Student: What surface does this 82-residue minibinder cover on its target, the ethanolamine utilization protein EutQ from Alphaproteobacteria?

Target: MRAVEHFPYRDLPLIRCEVPGGATRIARVVNASNSRHMGGGIEMAENVRYQWTTLYDEILFIHKGSMLVRTQGRELELGPGDILWLPEGAELDYDFTGRACEYFYALHPFDWAAKHGMKEP

Starting binder: RLITINYMLIRPDGTPKMVPMEFDLPDSIRPNYDDPEVLALLKDIFQKLQRALDQGATDEELAAIAEEGGREMRALIERLAQ

In silico complex, binder last:
Amino acid sequence: MRAVEHFPYRDLPLIRCEVPGGATRIARVVNASNSRHMGGGIEMAENVRYQWTTLYDEILFIHKGSMLVRTQGRELELGPGDILWLPEGAELDYDFTGRACEYFYALHPFDWAAKHGMKEP
Amino acid sequence: RLITINYMLIRPDGTPKMVPMEFDLPDSIRPNYDDPEVLALLKDIFQKLQRALDQGATDEELAAIAEEGGREMRALIERLAQ
């Protein structure tokens, strides 16, 4: 039986997450070790910009700061309280230039990387 | 338009190495990344990149593998869209 787990915000196990052009910090607290369906956690980014294609469905909730996301000819500015829905195959320009952002994310499936022959950042 | 798929490889010392694979697609084509042929090709490209890194490939050599992988991905995705 898999445990219900609590991840206190002040004690998040943040690690460096390499992205094109730099790094973010991420606490991937729901992952293959404890989940059968979803992945999720908190990611924190500051002063980086990178391109990304989702190989999973993902939902974001902005907790602090702001970010710009450019996709399909649109530019979206996200701030605290905003939700961003990212279907699989979304083609994104994540832009944290000159800003910091902290967001919760949840994605499906939890094993998207393994299914695509890849590793999670 | 330019598609970027990012591969995270693991160096022999355990640290990550990020390698982008880029390819162009017509705006009218939307890839199906759950297609079994696409999944198989993504895995094949990853294995080539990881093996090369394990064998001491330079950044230029990894980029060349990713460039060929991108051409293969474009060809496959365009064929599947027909």

Tutor: It covers the target's strands and loops around E18 to P20, Q51 to L55 and E88 to E91, plus the helix and tail from H116 to P121. All the structures and binding outcomes here come from computation, and none from measurement.

Student: Binder loop residue Y33 rests against target T53, L55 and G89, and its backbone hydrogen-bonds to H116. Quick check on Y33R: gain, loss, or wash?

Tutor: A large predicted loss. Arginine touches target G89 and bonds to its backbone, but gives up T53, L55 and H116. A flexible, charged chain probably cannot replace the ring's packing.

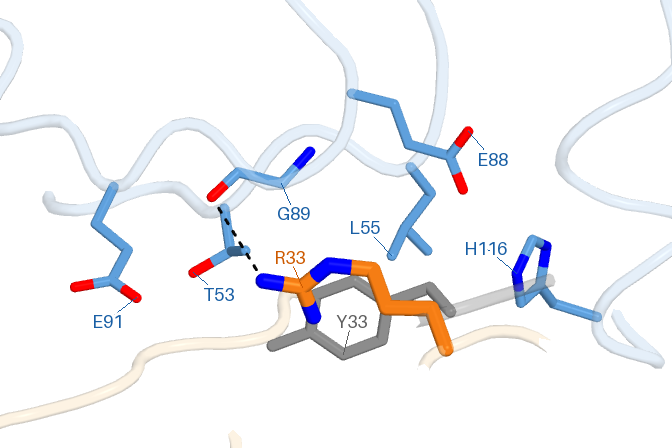
Y33R, with the old side chain gray, the new one orange, and target T53, L55, E88, G89, E91 and H116 blue. Here and below, any dashes link polar atoms that lie close in one sampled model; the description keeps to bonds found in a majority of the models.

Student: N6, on the binder's first strand, touches target P20 and W52 and hydrogen-bonds to the Q51 backbone. What does N6Y do to affinity?

Tutor: It reduces predicted affinity sharply. Tyrosine still meets P20 and W52, but the hydrogen bond goes, suggesting that the small amide matters more than bulk.

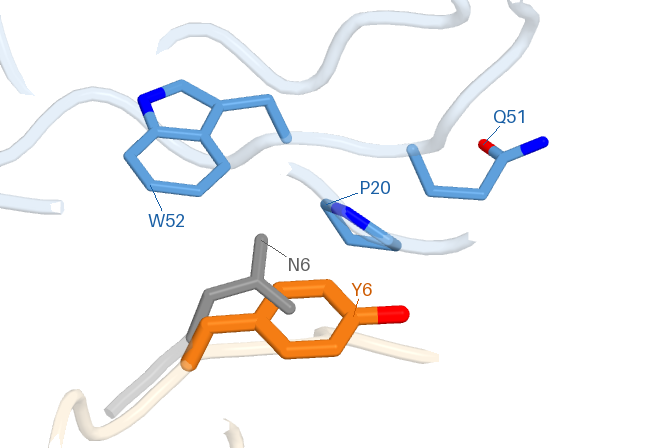
N6Y beside target P20, Q51 and W52.

Student: L42, in the binder's first helix, leans on target H116. Is L42E expected to increase affinity?

Tutor: No, a large decrease is expected. The mutant has no reliable placement, so its contacts are unknown. A charge may be costly where leucine supplies nonpolar packing.

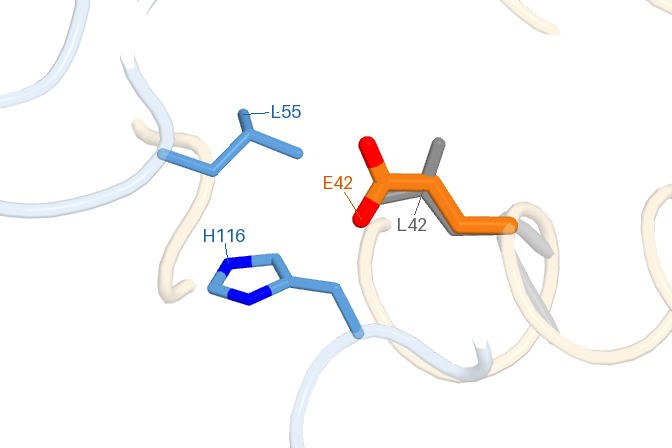
L42E laid onto the earlier design's pose, with target L55 and H116.

Student: L39, in the same helix, also touches target H116. Is binding preserved, improved, or reduced following L39K?

Tutor: Improved, in the prediction, so this mutant becomes the working design. Lysine also lies against H116, and the contacts don't explain the gain.

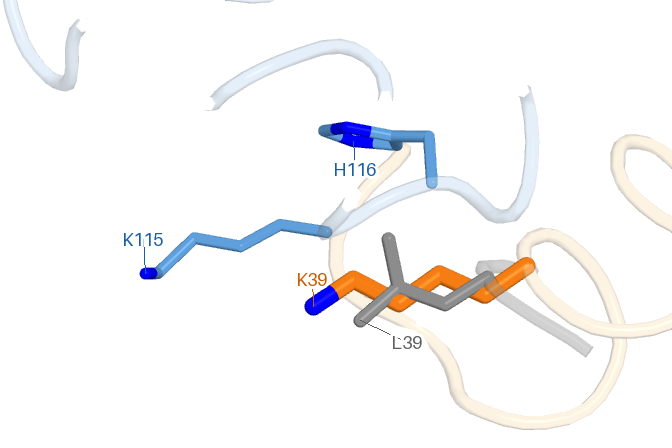
L39K beside target K115 and H116.

Student: With K39 in place, binder L42 touches target H116 and M118. Would L42E now bind weaker than the working design, or stronger?

Tutor: Much weaker, the model predicts. The binder sits differently, with E42 forming a salt bridge to target R16 while pressing against the like-charged E18. That bridge apparently cannot make up for leucine's packing.

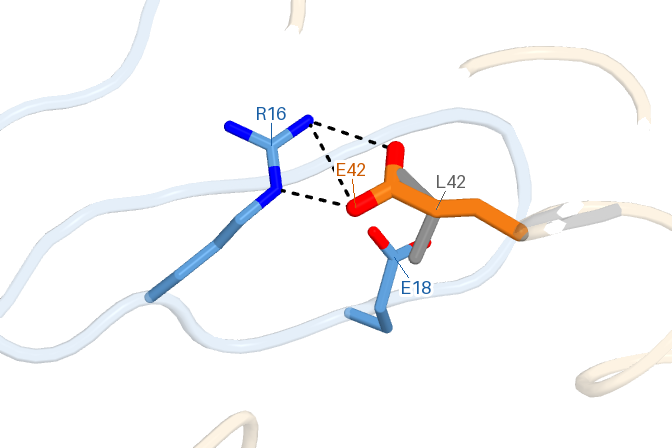
L42E with target R16 and E18, the old binder laid onto the new pose.

Student: Binder Y33 still rests on target T53, L55 and G89. Is Y33F a gain, loss, or wash?

Tutor: A predicted gain, making L39K+Y33F the working design. F33 touches target L55 and bonds through its backbone to H116. Binder I5, P16 and M18 pick up target T53, P121 and Y50, respectively, though M18 stops packing against target E18. Keeping the ring without its hydroxyl may let the interface settle better.

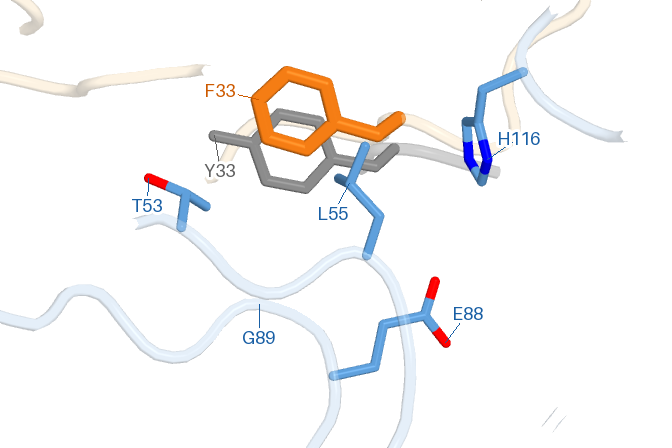
Y33F among target T53, L55, E88, G89 and H116.

Student: I10, on the binder's first strand, has no consistent contact with the target. What does I10V do to affinity?

Tutor: It leaves predicted affinity about the same, so I10 stays. Valine only grazes target P121, and probably neither side chain contributes much.

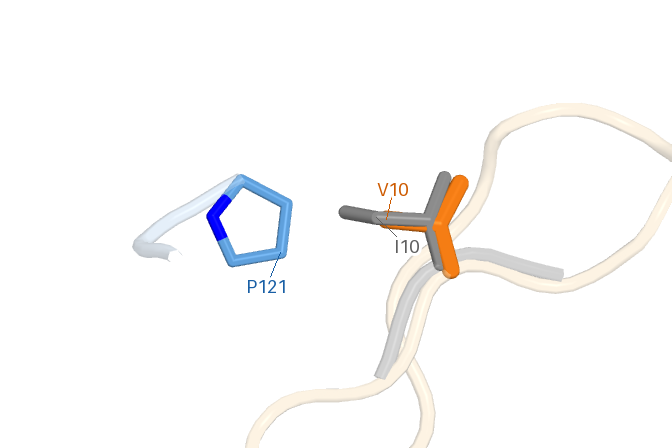
I10V near target P121.

Student: Next door, binder R11 forms a salt bridge with target E18. Should R11I increase affinity?

Tutor: No, little difference is expected, and R11 stays. Isoleucine hardly reaches E18, but binder D59 also no longer sits near that like charge, which might offset the lost bridge.

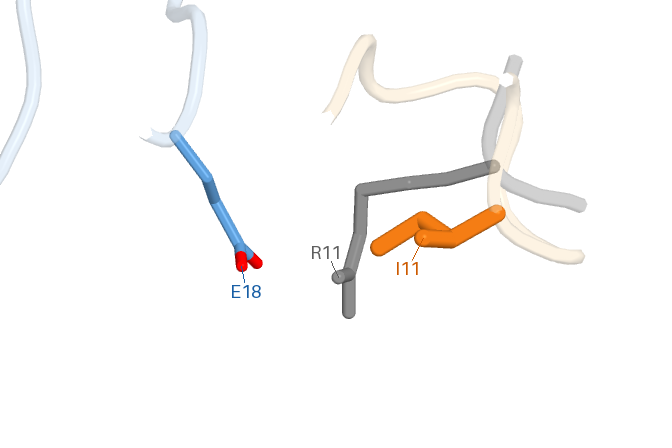
R11I near target E18.

Student: K17, on the binder's second strand, lies against target E18 and also forms a salt bridge with it. Does K17A preserve, improve, or reduce binding?

Tutor: It greatly reduces modelled binding. Alanine scarcely meets E18, the pose shifts, and binder P16 loses target I15, C17 and P121. A long, positive side chain may hold this strand in place.

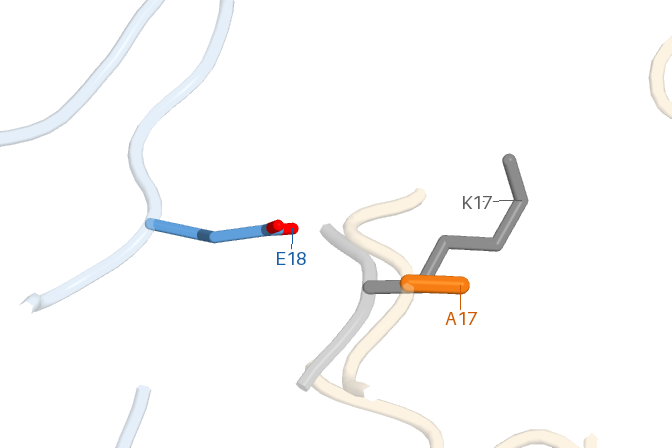
K17A with target E18, the old binder laid onto the new pose.

Student: Back to binder R11 and its bridge to target E18. Would R11L bind weaker or stronger?

Tutor: Probably neither; the predictions are roughly equal, and R11 remains. Leucine rests against E18 without a charge, again suggesting that this bridge is dispensable.

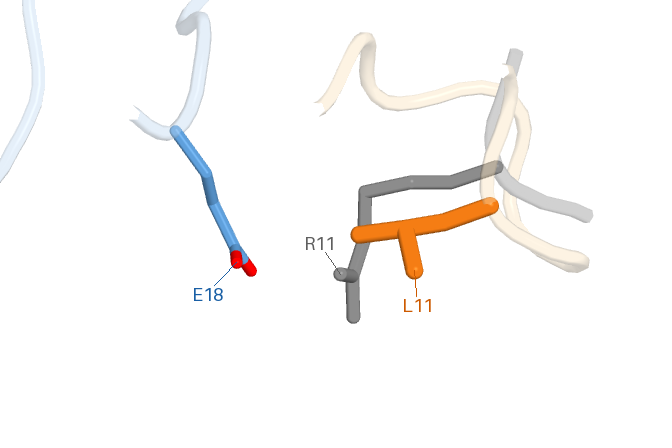
R11L beside target E18.

Student: M8, on the binder's first strand, contacts target W52 and P121. Quick check on M8F: gain, loss, or wash?

Tutor: A predicted wash, so M8 stays. Phenylalanine keeps both contacts and adds target C17 and E120. There seems to be room for a ring, but methionine may already pack well enough.

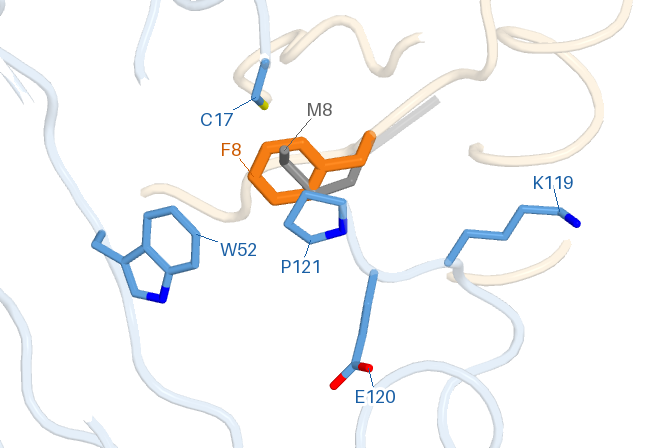
M8F among target C17, W52, K119, E120 and P121.

Student: E22, on the binder's second strand, just brushes target Q51. What does E22D do to affinity?

Tutor: Computed affinity hardly moves, and the change is not kept. The shorter aspartate makes no lasting contact, which fits a peripheral position.

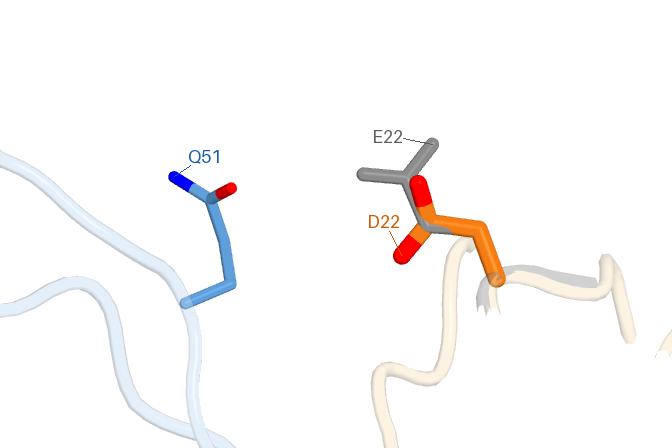
E22D near target Q51.

Student: On that strand, binder M18 pairs backbones with target E18 and nestles against target V19, P20, Y50 and W52. Is M18K expected to increase affinity?

Tutor: No, a steep drop is expected. The binder adopts another pose, where K18 has no stable partner on the target. This largely nonpolar patch probably suits methionine and resists burying a charge.

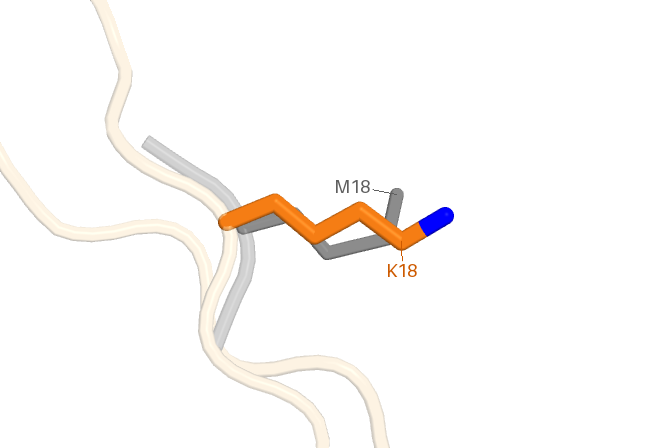
M18K, with the old binder laid onto the new pose.

Student: Binder K17 has its packing and salt bridge with target E18. Is binding preserved, improved, or reduced following K17R?

Tutor: Preserved, by prediction, and K17 stays. Arginine lies against E18 without the bridge, and binder T15 now touches E18 too. Set beside alanine, this suggests that reach and packing matter more than the bridge itself.

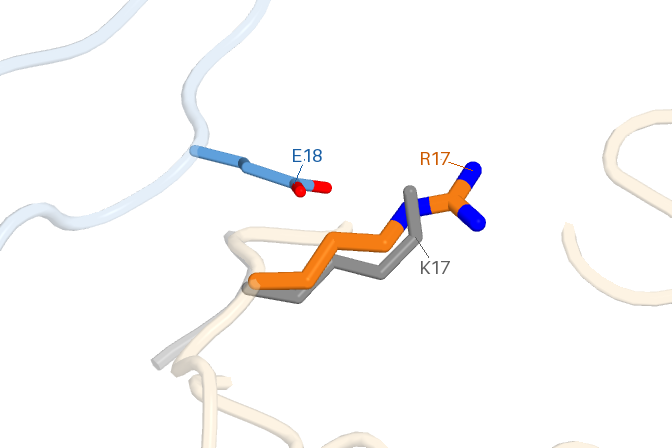
K17R beside target E18.

Student: Binder F33 touches target L55, with a backbone hydrogen bond to H116. Would F33N bind weaker or stronger than the working design?

Tutor: Far weaker, as modelled. Asparagine keeps L55 and bonds to target E88, but loses the H116 bond. Binder I5, P16 and M18 also lose target T53, P121 and P20, respectively. As with arginine, the missing aromatic ring is a likely cause.

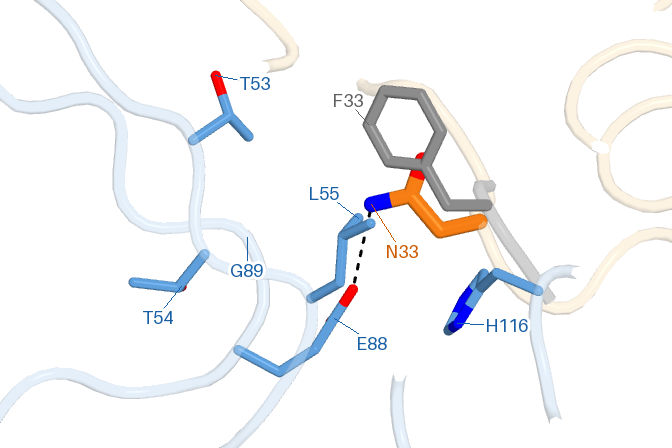
F33N among target T53, T54, L55, E88, G89 and H116.

Student: Binder L42 currently leans on target H116. Is L42F a gain, loss, or wash?

Tutor: A wash in the predictions, so L42 remains. Phenylalanine keeps H116 and adds target M118. Given the glutamate results, nonpolar character seems to count more than exact shape.

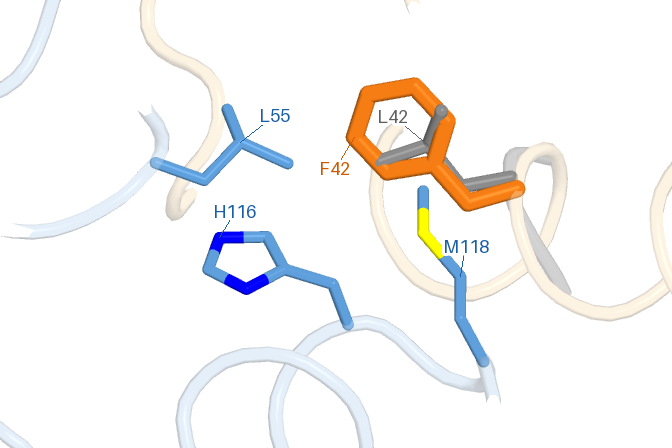
L42F with target L55, H116 and M118.

Student: Binder K39 now lies along target K115 and H116. What does K39N do to affinity?

Tutor: It cuts predicted affinity severely. Asparagine touches and hydrogen-bonds to H116 but loses K115. Leucine and lysine both offer more hydrocarbon for packing, which may be why both fare better.

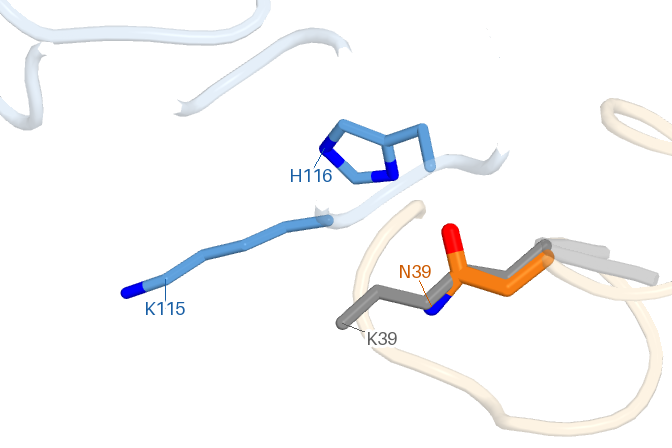
K39N beside target K115 and H116.

Student: Y7, on the binder's first strand, sits against target M118. Is Y7D expected to raise affinity?

Tutor: No, a large fall is expected. Aspartate makes only glancing contact with M118. Despite some new contacts elsewhere, binder I5 loses target T53, and binder M18 loses target P20 and Y50. A short acid is probably a poor substitute for a ring against methionine.

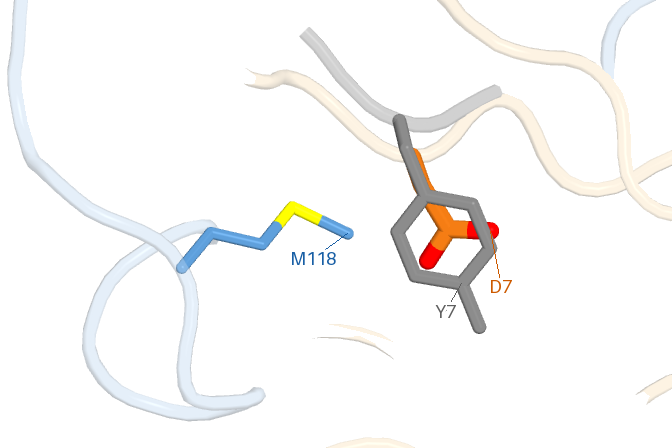
Y7D near target M118.

Student: Which design comes out best overall?

Tutor: L39K+Y33F, which is predicted to bind far better than the starting design, with a confidently modelled interface.

Final binder: RLITINYMLIRPDGTPKMVPMEFDLPDSIRPNFDDPEVKALLKDIFQKLQRALDQGATDEELAAIAEEGGREMRALIERLAQ

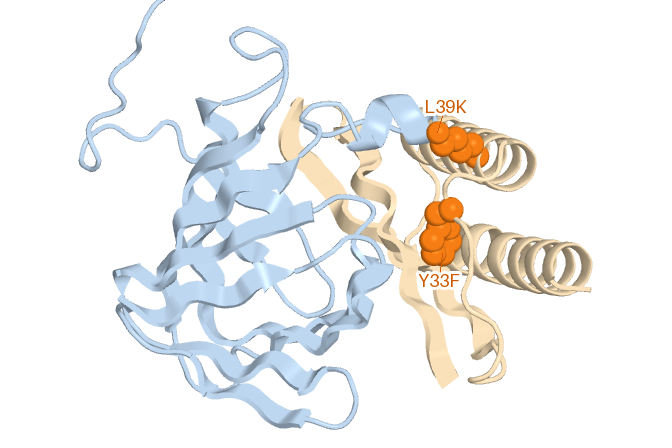
The final complex, with the target pale blue, the binder pale orange, and the L39K+Y33F side chains as orange spheres.

Student: So what does this target want from a binder?

Tutor: The predictions favor two binder strands held by backbone hydrogen bonds, T4 to target T53 and M18 to target E18. Along them, they favor a small amide at 6 for the target's Q51 backbone, a ring at 7 against target M118, a long positive side chain at 17 against target E18, and a nonpolar one at 18 for target V19, P20, Y50 and W52.

Around target L55, K115 and H116, they favor phenylalanine at binder position 33, lysine at 39, and leucine or phenylalanine at 42. Binder positions 8, 10, 11 and 22 tolerate the changes tried, without predicted benefit.

They argue against an acid at 7 or 42, lysine at 18, tyrosine at 6, alanine at 17, asparagine at 39, and removing the ring at 33. In these mutants, a new hydrogen bond or salt bridge does not appear to repay lost packing.